Q: The target is an archaeal BppU N-terminal domain-containing protein, with this sequence: MKDIEFKLNSTDIHPNSEIKGTITVSYPGRYDGVVINTQILDSNEHITYKSYNGKTISNNVARLFINKDVMIDDKAEFTAVIKFEPTQEYEVKFRASIIEQHKEIESQIIFAKYSN

The binder is a nanobody that starts from this sequence: QVQLVESGGGLVQAGGSLRLSCAASGSISSLRFMGWYRQAPGKQRELVAAILSLGSTLYGDFVKGRFTISRGNAKNTVYLQMNSLSVEDTAVYYCAAGLPGVDLDDPKYWGQGTQVTVSS

Co-folded model of the target and the binder:
Amino acid sequence: MKDIEFKLNSTDIHPNSEIKGTITVSYPGRYDGVVINTQILDSNEHITYKSYNGKTISNNVARLFINKDVMIDDKAEFTAVIKFEPTQEYEVKFRASIIEQHKEIESQIIFAKYSN
Amino acid sequence: QVQLVESGGGLVQAGGSLRLSCAASGSISSLRFMGWYRQAPGKQRELVAAILSLGSTLYGDFVKGRFTISRGNAKNTVYLQMNSLSVEDTAVYYCAAGLPGVDLDDPKYWGQGTQVTVSS
């Protein structure tokens, strides 16, 4: 049984449609926060993160760190979009991880598809 | 409702090769991935290899290029080619499959398992 629970609102992603992810940590020890690393396989494009825990951002990169300081009840949430025009179907790998002192305590990997 | 049936296990000498097969039936069009997991006595079950619905592949770190996962033309059969086997590869090998949103480490559909035994 893992101390991380990661869920997406949908695993069928379309251009500019909102992606919402939630991460709940039940790890009993100290941790610094969570990282979401999102890779669009067979593409050089990145997801664009739009918010986390009420903070608005515009980060067109693979990695998002959410500090425990903003995680009420050990819960993190983020929103994102994928903007580029797909030329094929793409696998999208989401890895959510609990981080302590730059090390991954535990992770969960979920796959989605990106297409028109 | 997905059913998975493994075959191809058996006894093989170290350095040898073995090919495992997994036949899937039922509601397989909704699967996001299929893969192979293994469990040796007294050890936790671990990912060996997975193939995603669009064909991308993933491998456990211990595989180190020795194993190859592939899918048959009809996409209801998955294969694991295992080369350069060692006694440390002795385990029950399970075919497994996951629906959208399922953790790669905790697929919801499992086969019965097939024993692979590598003798020195």
């Amino acid at each position: 049984m893992k101390d991380i629970e990661f869920k997406l609102n949908s695993t069928d992603i379309h251009p500019n449609s909102e992606i919402k992810g939630t991460i709940t940590v039940s790890y009993p020890g100290r941790y610094d926060g969570v990282v979401i690393n999102t890779q669009i396989l067979d593409s050089n494009e990145h997801i664009t993160y739009k918010s986390y825990n009420g903070k608005t951002i515009s980060n067109n990169v693979a990695r998002l760190f959410i500090n425990k300081d903003v995680m009420i009840d050990d819960k993190a949430e983020f929103t994102a979009v994928i903007k580029f025009e797909p030329t094929q179907e793409y696998e999208v790998k989401f890895r959510a991880s609990i981080i302590e002192q730059h090390k991954e305590i535990e992770s969960q990997i979920i796959f989605a598809k990106y297409s028109n | 409702q997905v059913q998975l049936v493994e075959s191809g296990g058996g006894l093989v000498q170290a350095g040898g090769s073995l090919r495992l097969s997994c036949a899937a039936s039922g509601s397989i069009s909704s699967l996001r991935f299929m893969g192979w997991y293994r469990q040796a006595p007294g050890k936790q079950r671990e990912l060996v290899a997975a193939i995603l619905s669009l064909g991308s592949t993933l491998y456990g770190d211990f595989v180190k290029g020795r194993f190859t996962i592939s899918r048959g033309n009809a996409k209801n059969t998955v294969y694991l080619q295992m080369n350069s086997l060692s006694v440390e590869d002795t385990a029950v090998y399970y075919c497994a499959a996951g629906l959208p949103g399922v953790d790669l480490d905790d697929p919801k559909y499992w086969g019965q398992g097939t024993q692979v035994t590598v003798s020195s």

Where do the two meet?

A: Every structure here is computed, and every outcome is inferred from those structures rather than measured. The site is a patch of target strands and nearby loops. From the binder's CDR2, L52 and L58 lie against target F111, L52 also touches E91, and S53 and the backbone of L54 hydrogen-bond to E91. From CDR3, L104 forms a backbone hydrogen bond with target I109, D103 and D105 form salt bridges with target K2, and P100 rests on target T11. In CDR1, R32 reaches target T11, D12 and K113. Numbering runs sequentially along each chain and follows no antibody scheme.

Q: Trial 1 combines L52Y and S56L in CDR2. How does it fare?

A: It scores far below the start, which remains the current lead. Binder L52 sits against target E91 and F111, while S56 only grazes L41, D42 and E91. The variant cannot be placed reliably, so its contacts are unknown. Both substitutions add bulk and may crowd the interface, but neither is isolated.

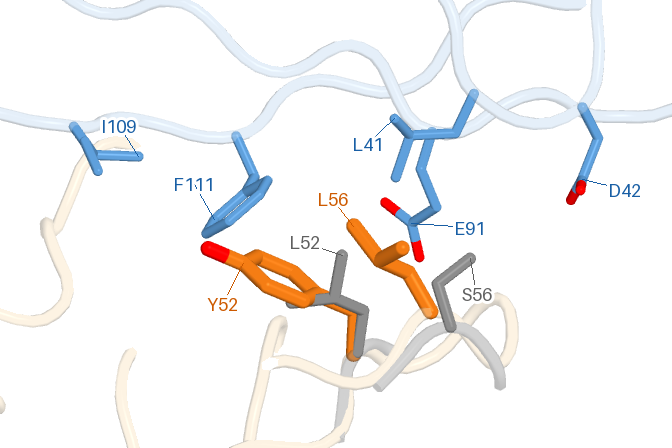
L52Y and S56L are overlaid on the earlier design's pose, with old side chains gray, new ones orange, and target L41, D42, E91, I109 and F111 blue. Here and below, any dashes link polar atoms that lie close in one sampled model; the text follows the consensus of the predictions, so the two can differ.

Q: What about S53D with V102I in trial 2?

A: That pair also scores far below the current lead. Binder S53 hydrogen-bonds to target E91, and V102 in CDR3 brushes I109 and I110. No dependable arrangement emerges for the variant. An aspartate beside E91 would bring two negative charges together, a plausible penalty, though V102I could contribute.

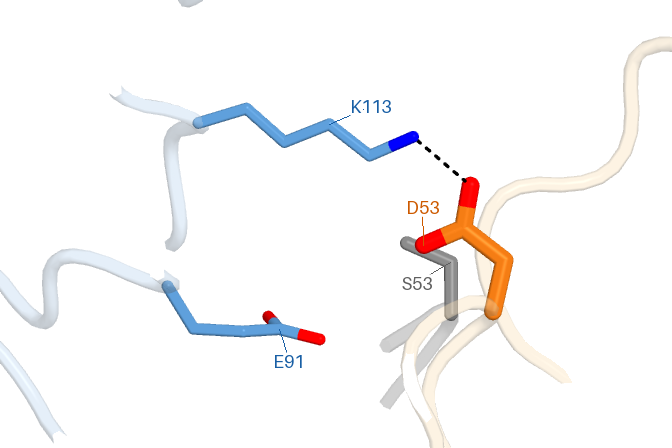
S53D is shown with target E91 and K113.

Q: Trial 3 pairs S56I with P100D. What happens?

A: The score falls far below the current lead's. Binder S56 is peripheral, whereas P100 rests on target T11, and how the variant docks is unclear. Losing the proline ring could loosen CDR3, or a branched hydrophobic residue may fit poorly at 56.

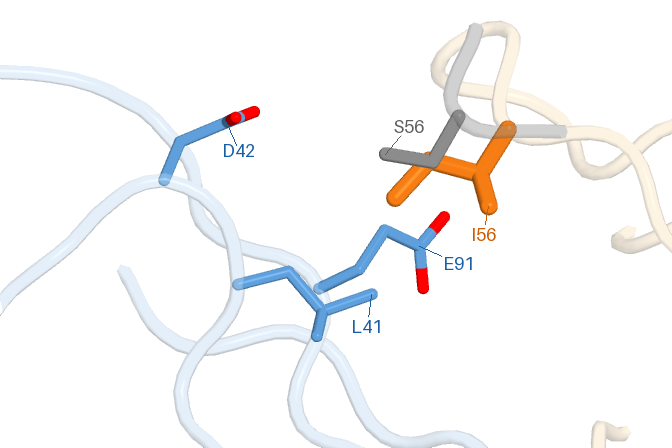
S56I appears beside target L41, D42 and E91.

Q: And S56A with L104D, in trial 4?

A: This scores far below the current lead as well. Binder L104 bonds to the backbone of target I109 and leans on F111. The new contacts are unresolved, but a charged aspartate would be a poor partner for that aromatic ring. The milder S56A is not tested separately.

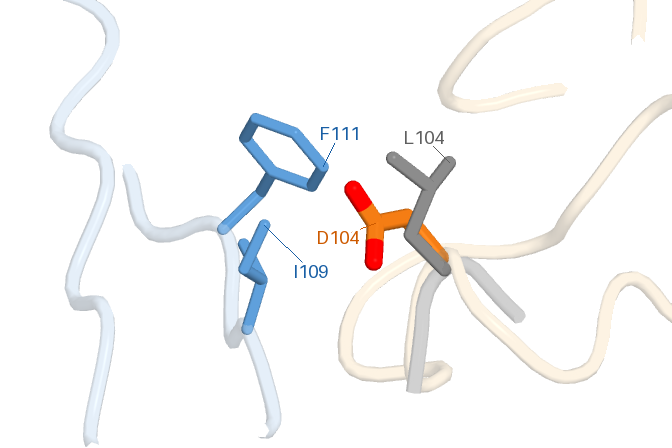
L104D is drawn with target I109 and F111.

Q: Trial 5 brings S53R and L58E. Where does it land?

A: Far above the start, so it becomes the current lead and both substitutions carry forward. Binder position 53 still hydrogen-bonds to target E91, now through a backbone contact. Where L58 touches only target F111, E58 lies against both F111 and K93 and forms a salt bridge with the lysine. Meanwhile, binder R32 and L54 lose touch with target K113. Both new charges seem suited to their surroundings, arginine near an acid and glutamate near a base, but neither can take the credit alone.

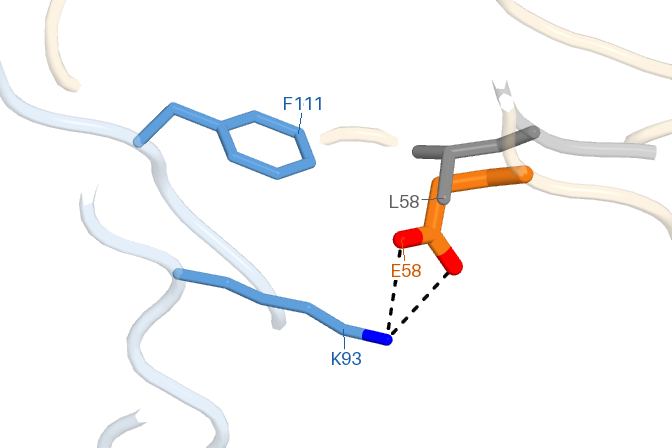
L58E is shown with target K93 and F111.

Q: How do E58D and V102R do in trial 6?

A: They score far below the new lead. Binder E58 reaches target K93 and F111, and V102 skims I109 and I110, but the variant has no trustworthy placement. Aspartate is one carbon shorter than glutamate, while arginine adds a large positive group to CDR3. Either could matter.

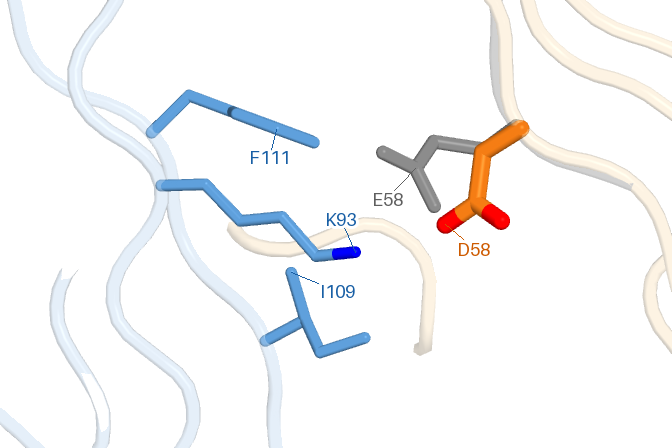
E58D is laid onto the earlier design's pose, near target K93, I109 and F111.

Q: Trial 7 is L52M alone. What is the result?

A: A score far below the current lead's. Binder L52 nestles against target E91 and F111, and with methionine the docking becomes uncertain. Since both residues are hydrophobic, leucine's compact, branched shape probably matters here, which also fits the L52Y trial.

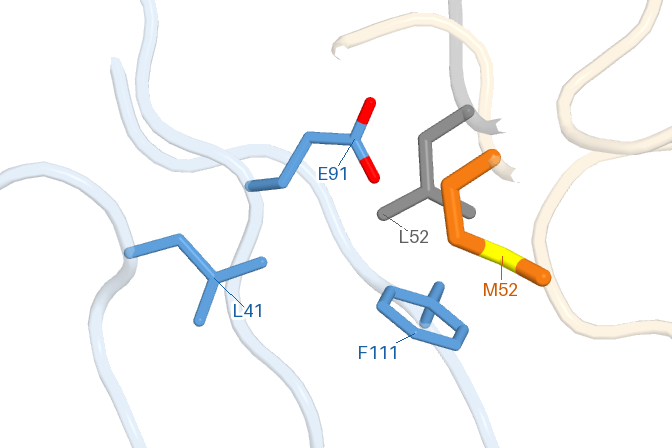
L52M appears with target L41, E91 and F111.

Q: What does D103W do in trial 8?

A: It drops the design far below the current lead. Binder D103 forms a salt bridge with target K2 and touches Q108. The tryptophan's contacts cannot be read, but it removes the negative charge and puts a large ring in a polar spot.

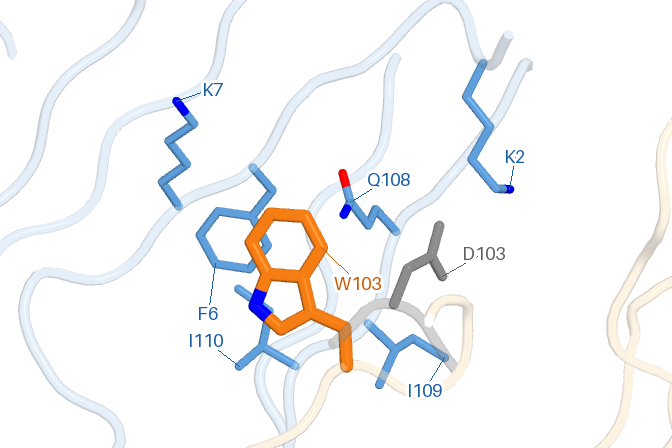
D103W is shown among target K2, F6, K7, Q108, I109 and I110.

Q: Trial 9 changes CDR3 with V102A and L104F. How does that compare?

A: It comes in far below the current lead. There, binder L104 fits against target I109 and F111 while holding its backbone bond to I109. The variant's position is unsettled. Phenylalanine may be too bulky to let the backbones pair, although trimming V102 may also play a part.

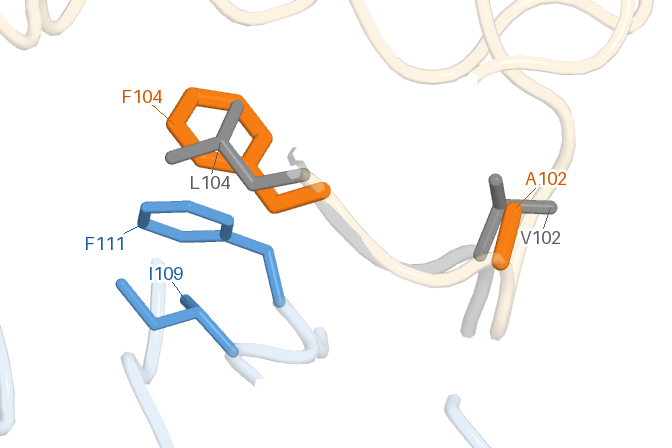
L104F and V102A are drawn with target I109 and F111.

Q: And D103E in trial 10?

A: This too scores far below the current lead. Glutamate keeps the charge that binder D103 offers target K2, yet no reliable complex is predicted. Together with D103W, this suggests that the spot beside K2 and Q108 needs aspartate's short reach, and that charge is not enough.

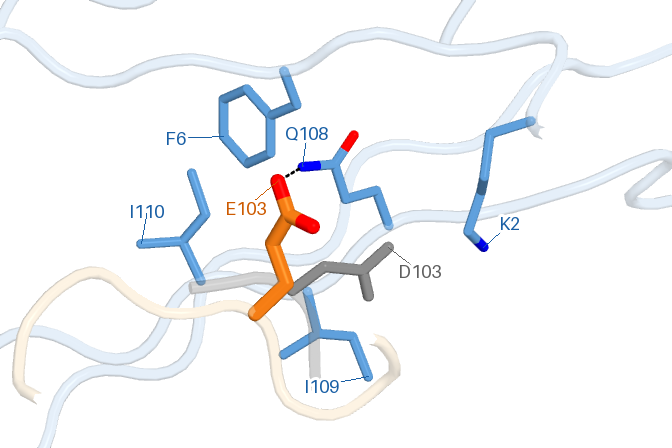
D103E appears among target K2, F6, Q108, I109 and I110.

Q: Trial 11 combines L52Q and V102F. What follows?

A: The variant ends up far below the current lead, and its contacts are undetermined. Glutamine puts a polar group where binder L52 meets target F111 and E91, and phenylalanine enlarges a residue that scarcely reaches I109 and I110. The result fits a preference for leucine at 52 without isolating it.

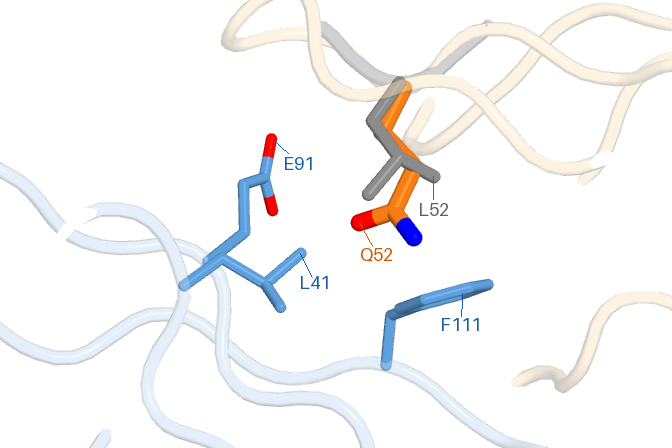
L52Q is overlaid on the earlier design's pose, with target L41, E91 and F111.

Q: What comes of E58W in trial 12?

A: Tryptophan scores far below glutamate. It cannot keep binder E58's salt bridge with target K93, and the model is too uncertain to show whether it touches K93 or F111. Its double ring may be too large for the space.

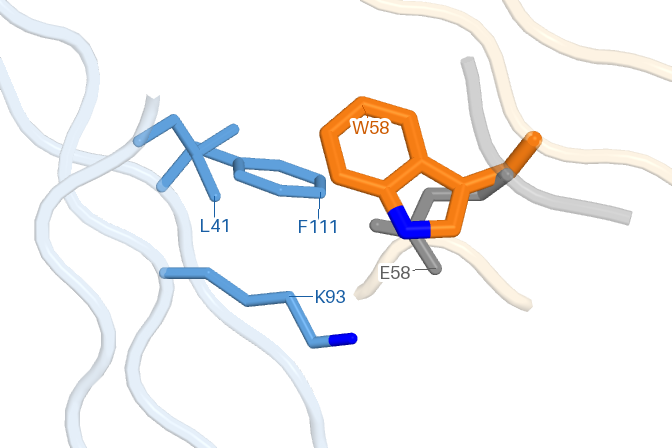
E58W is shown with target L41, K93 and F111.

Q: Trial 13 takes E58D by itself. How does it do?

A: It scores far below the current lead. Binder D58 retains the salt bridge with target K93 but loses E58's close packing against K93 and F111. Charge alone therefore seems insufficient, and the side chain probably needs enough length to lie along those residues.

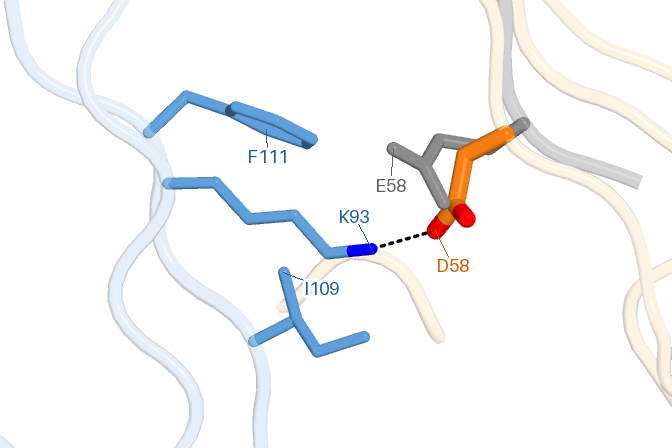
E58D is drawn beside target K93, I109 and F111.

Q: What about P100Q with G101T, in trial 14?

A: The pair scores far below the current lead, which is still the trial 5 design. Binder P100 rests on target T11, and G101 makes a backbone-to-backbone hydrogen bond with F111. The variant's contacts are unknown. Proline restricts a backbone and glycine permits unusual bends, so replacing both may reshape the loop.

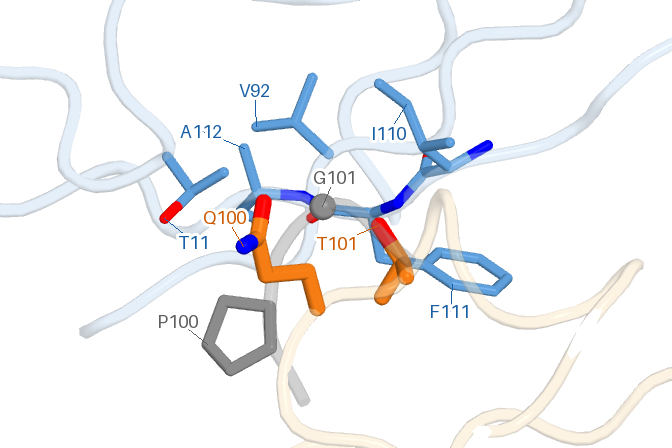
G101T and P100Q are laid onto the earlier design's pose, with target T11, V92, I110, F111 and A112.

Q: Trial 15 is V102Q. Where does it stand?

A: It scores above the current lead and takes its place. Binder Q102, like the valine before it, only grazes target I109 and I110, so the contacts do not explain the gain. A neutral polar residue may simply suit this peripheral position. The other substitutions at 102 all come paired, so their own effects are unknown.

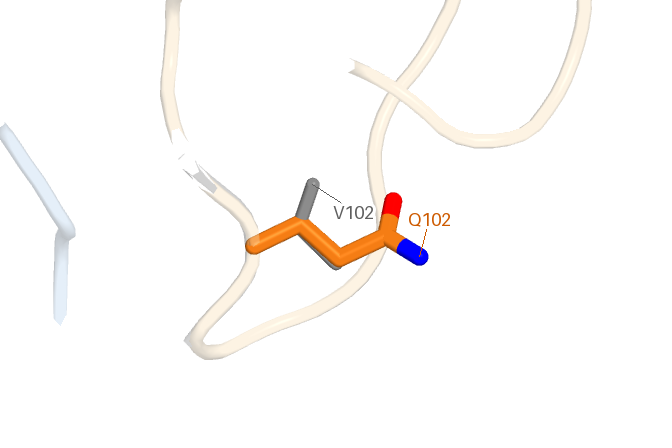
V102Q is shown with no target residue close enough to be drawn.

Q: Trial 16 combines R32L and E58Y. What is the outcome?

A: The design scores above the current lead, and both substitutions are kept. In the preceding lead, binder R32 forms a salt bridge with target E91 and touches F111, whereas L32 lies against F111 and K113. Binder Y58 gives up the salt bridge with target K93 but still rests on K93 and F111. Packing thus appears able to stand in for these charge pairs, with tyrosine perhaps fitting where tryptophan does not. The separate contributions of the two substitutions remain unknown.

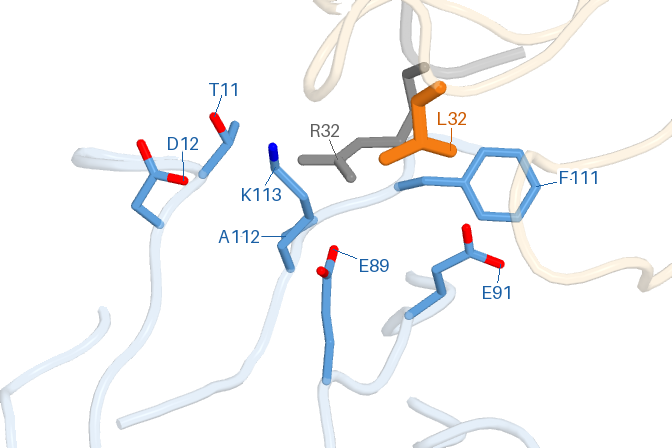
R32L appears among target T11, D12, E89, E91, F111, A112 and K113.

Q: Which design is best overall?

A: The trial 16 design, with this sequence: QVQLVESGGGLVQAGGSLRLSCAASGSISSLLFMGWYRQAPGKQRELVAAILRLGSTYYGDFVKGRFTISRGNAKNTVYLQMNSLSVEDTAVYYCAAGLPGQDLDDPKYWGQGTQVTVSS

It differs from the start by R32L, S53R, L58Y and V102Q, scores far above it, and has a confidently predicted interface.

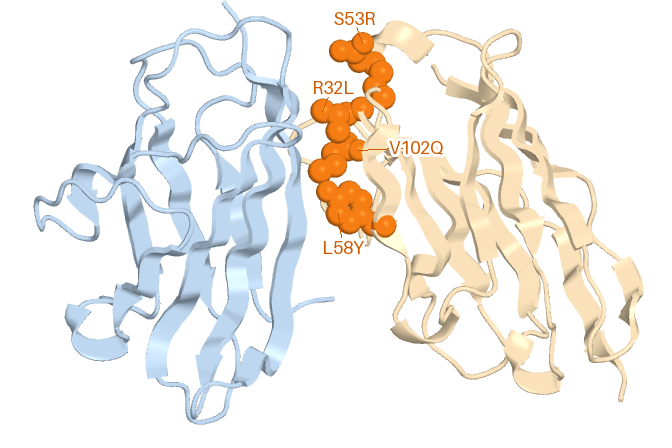
The whole final complex shows the target in pale blue and the binder in pale orange, with side chains that differ from the start as orange spheres.

Q: So what does this target want from a binder?

A: The predictions favor a hydrophobic cluster around target F111, supplied by binder L32, F33, L52, Y58 and L104. Leucine is preferred at 52 and probably at 104. Position 58 does best with a side chain that lies along both K93 and F111, as glutamate and tyrosine do.

Polar contacts frame that cluster. Binder G101 and L104 pair with the target backbone at F111 and I109, while R53 and L54 make backbone hydrogen bonds to E91. Binder R53 offers a positive charge to target E89, and D103 and D105 offer negative charges to K2. At the edge, glutamine is favored over valine at 102.

The predictions argue against methionine at 52, aspartate or tryptophan at 58, and glutamate or tryptophan at 103. Paired substitutions give weaker grounds for avoiding aspartate at 53 or 104 and for leaving S56, P100 and G101 alone. In these models, matching charge or hydrophobicity is not enough unless the side chain's length and shape also fit.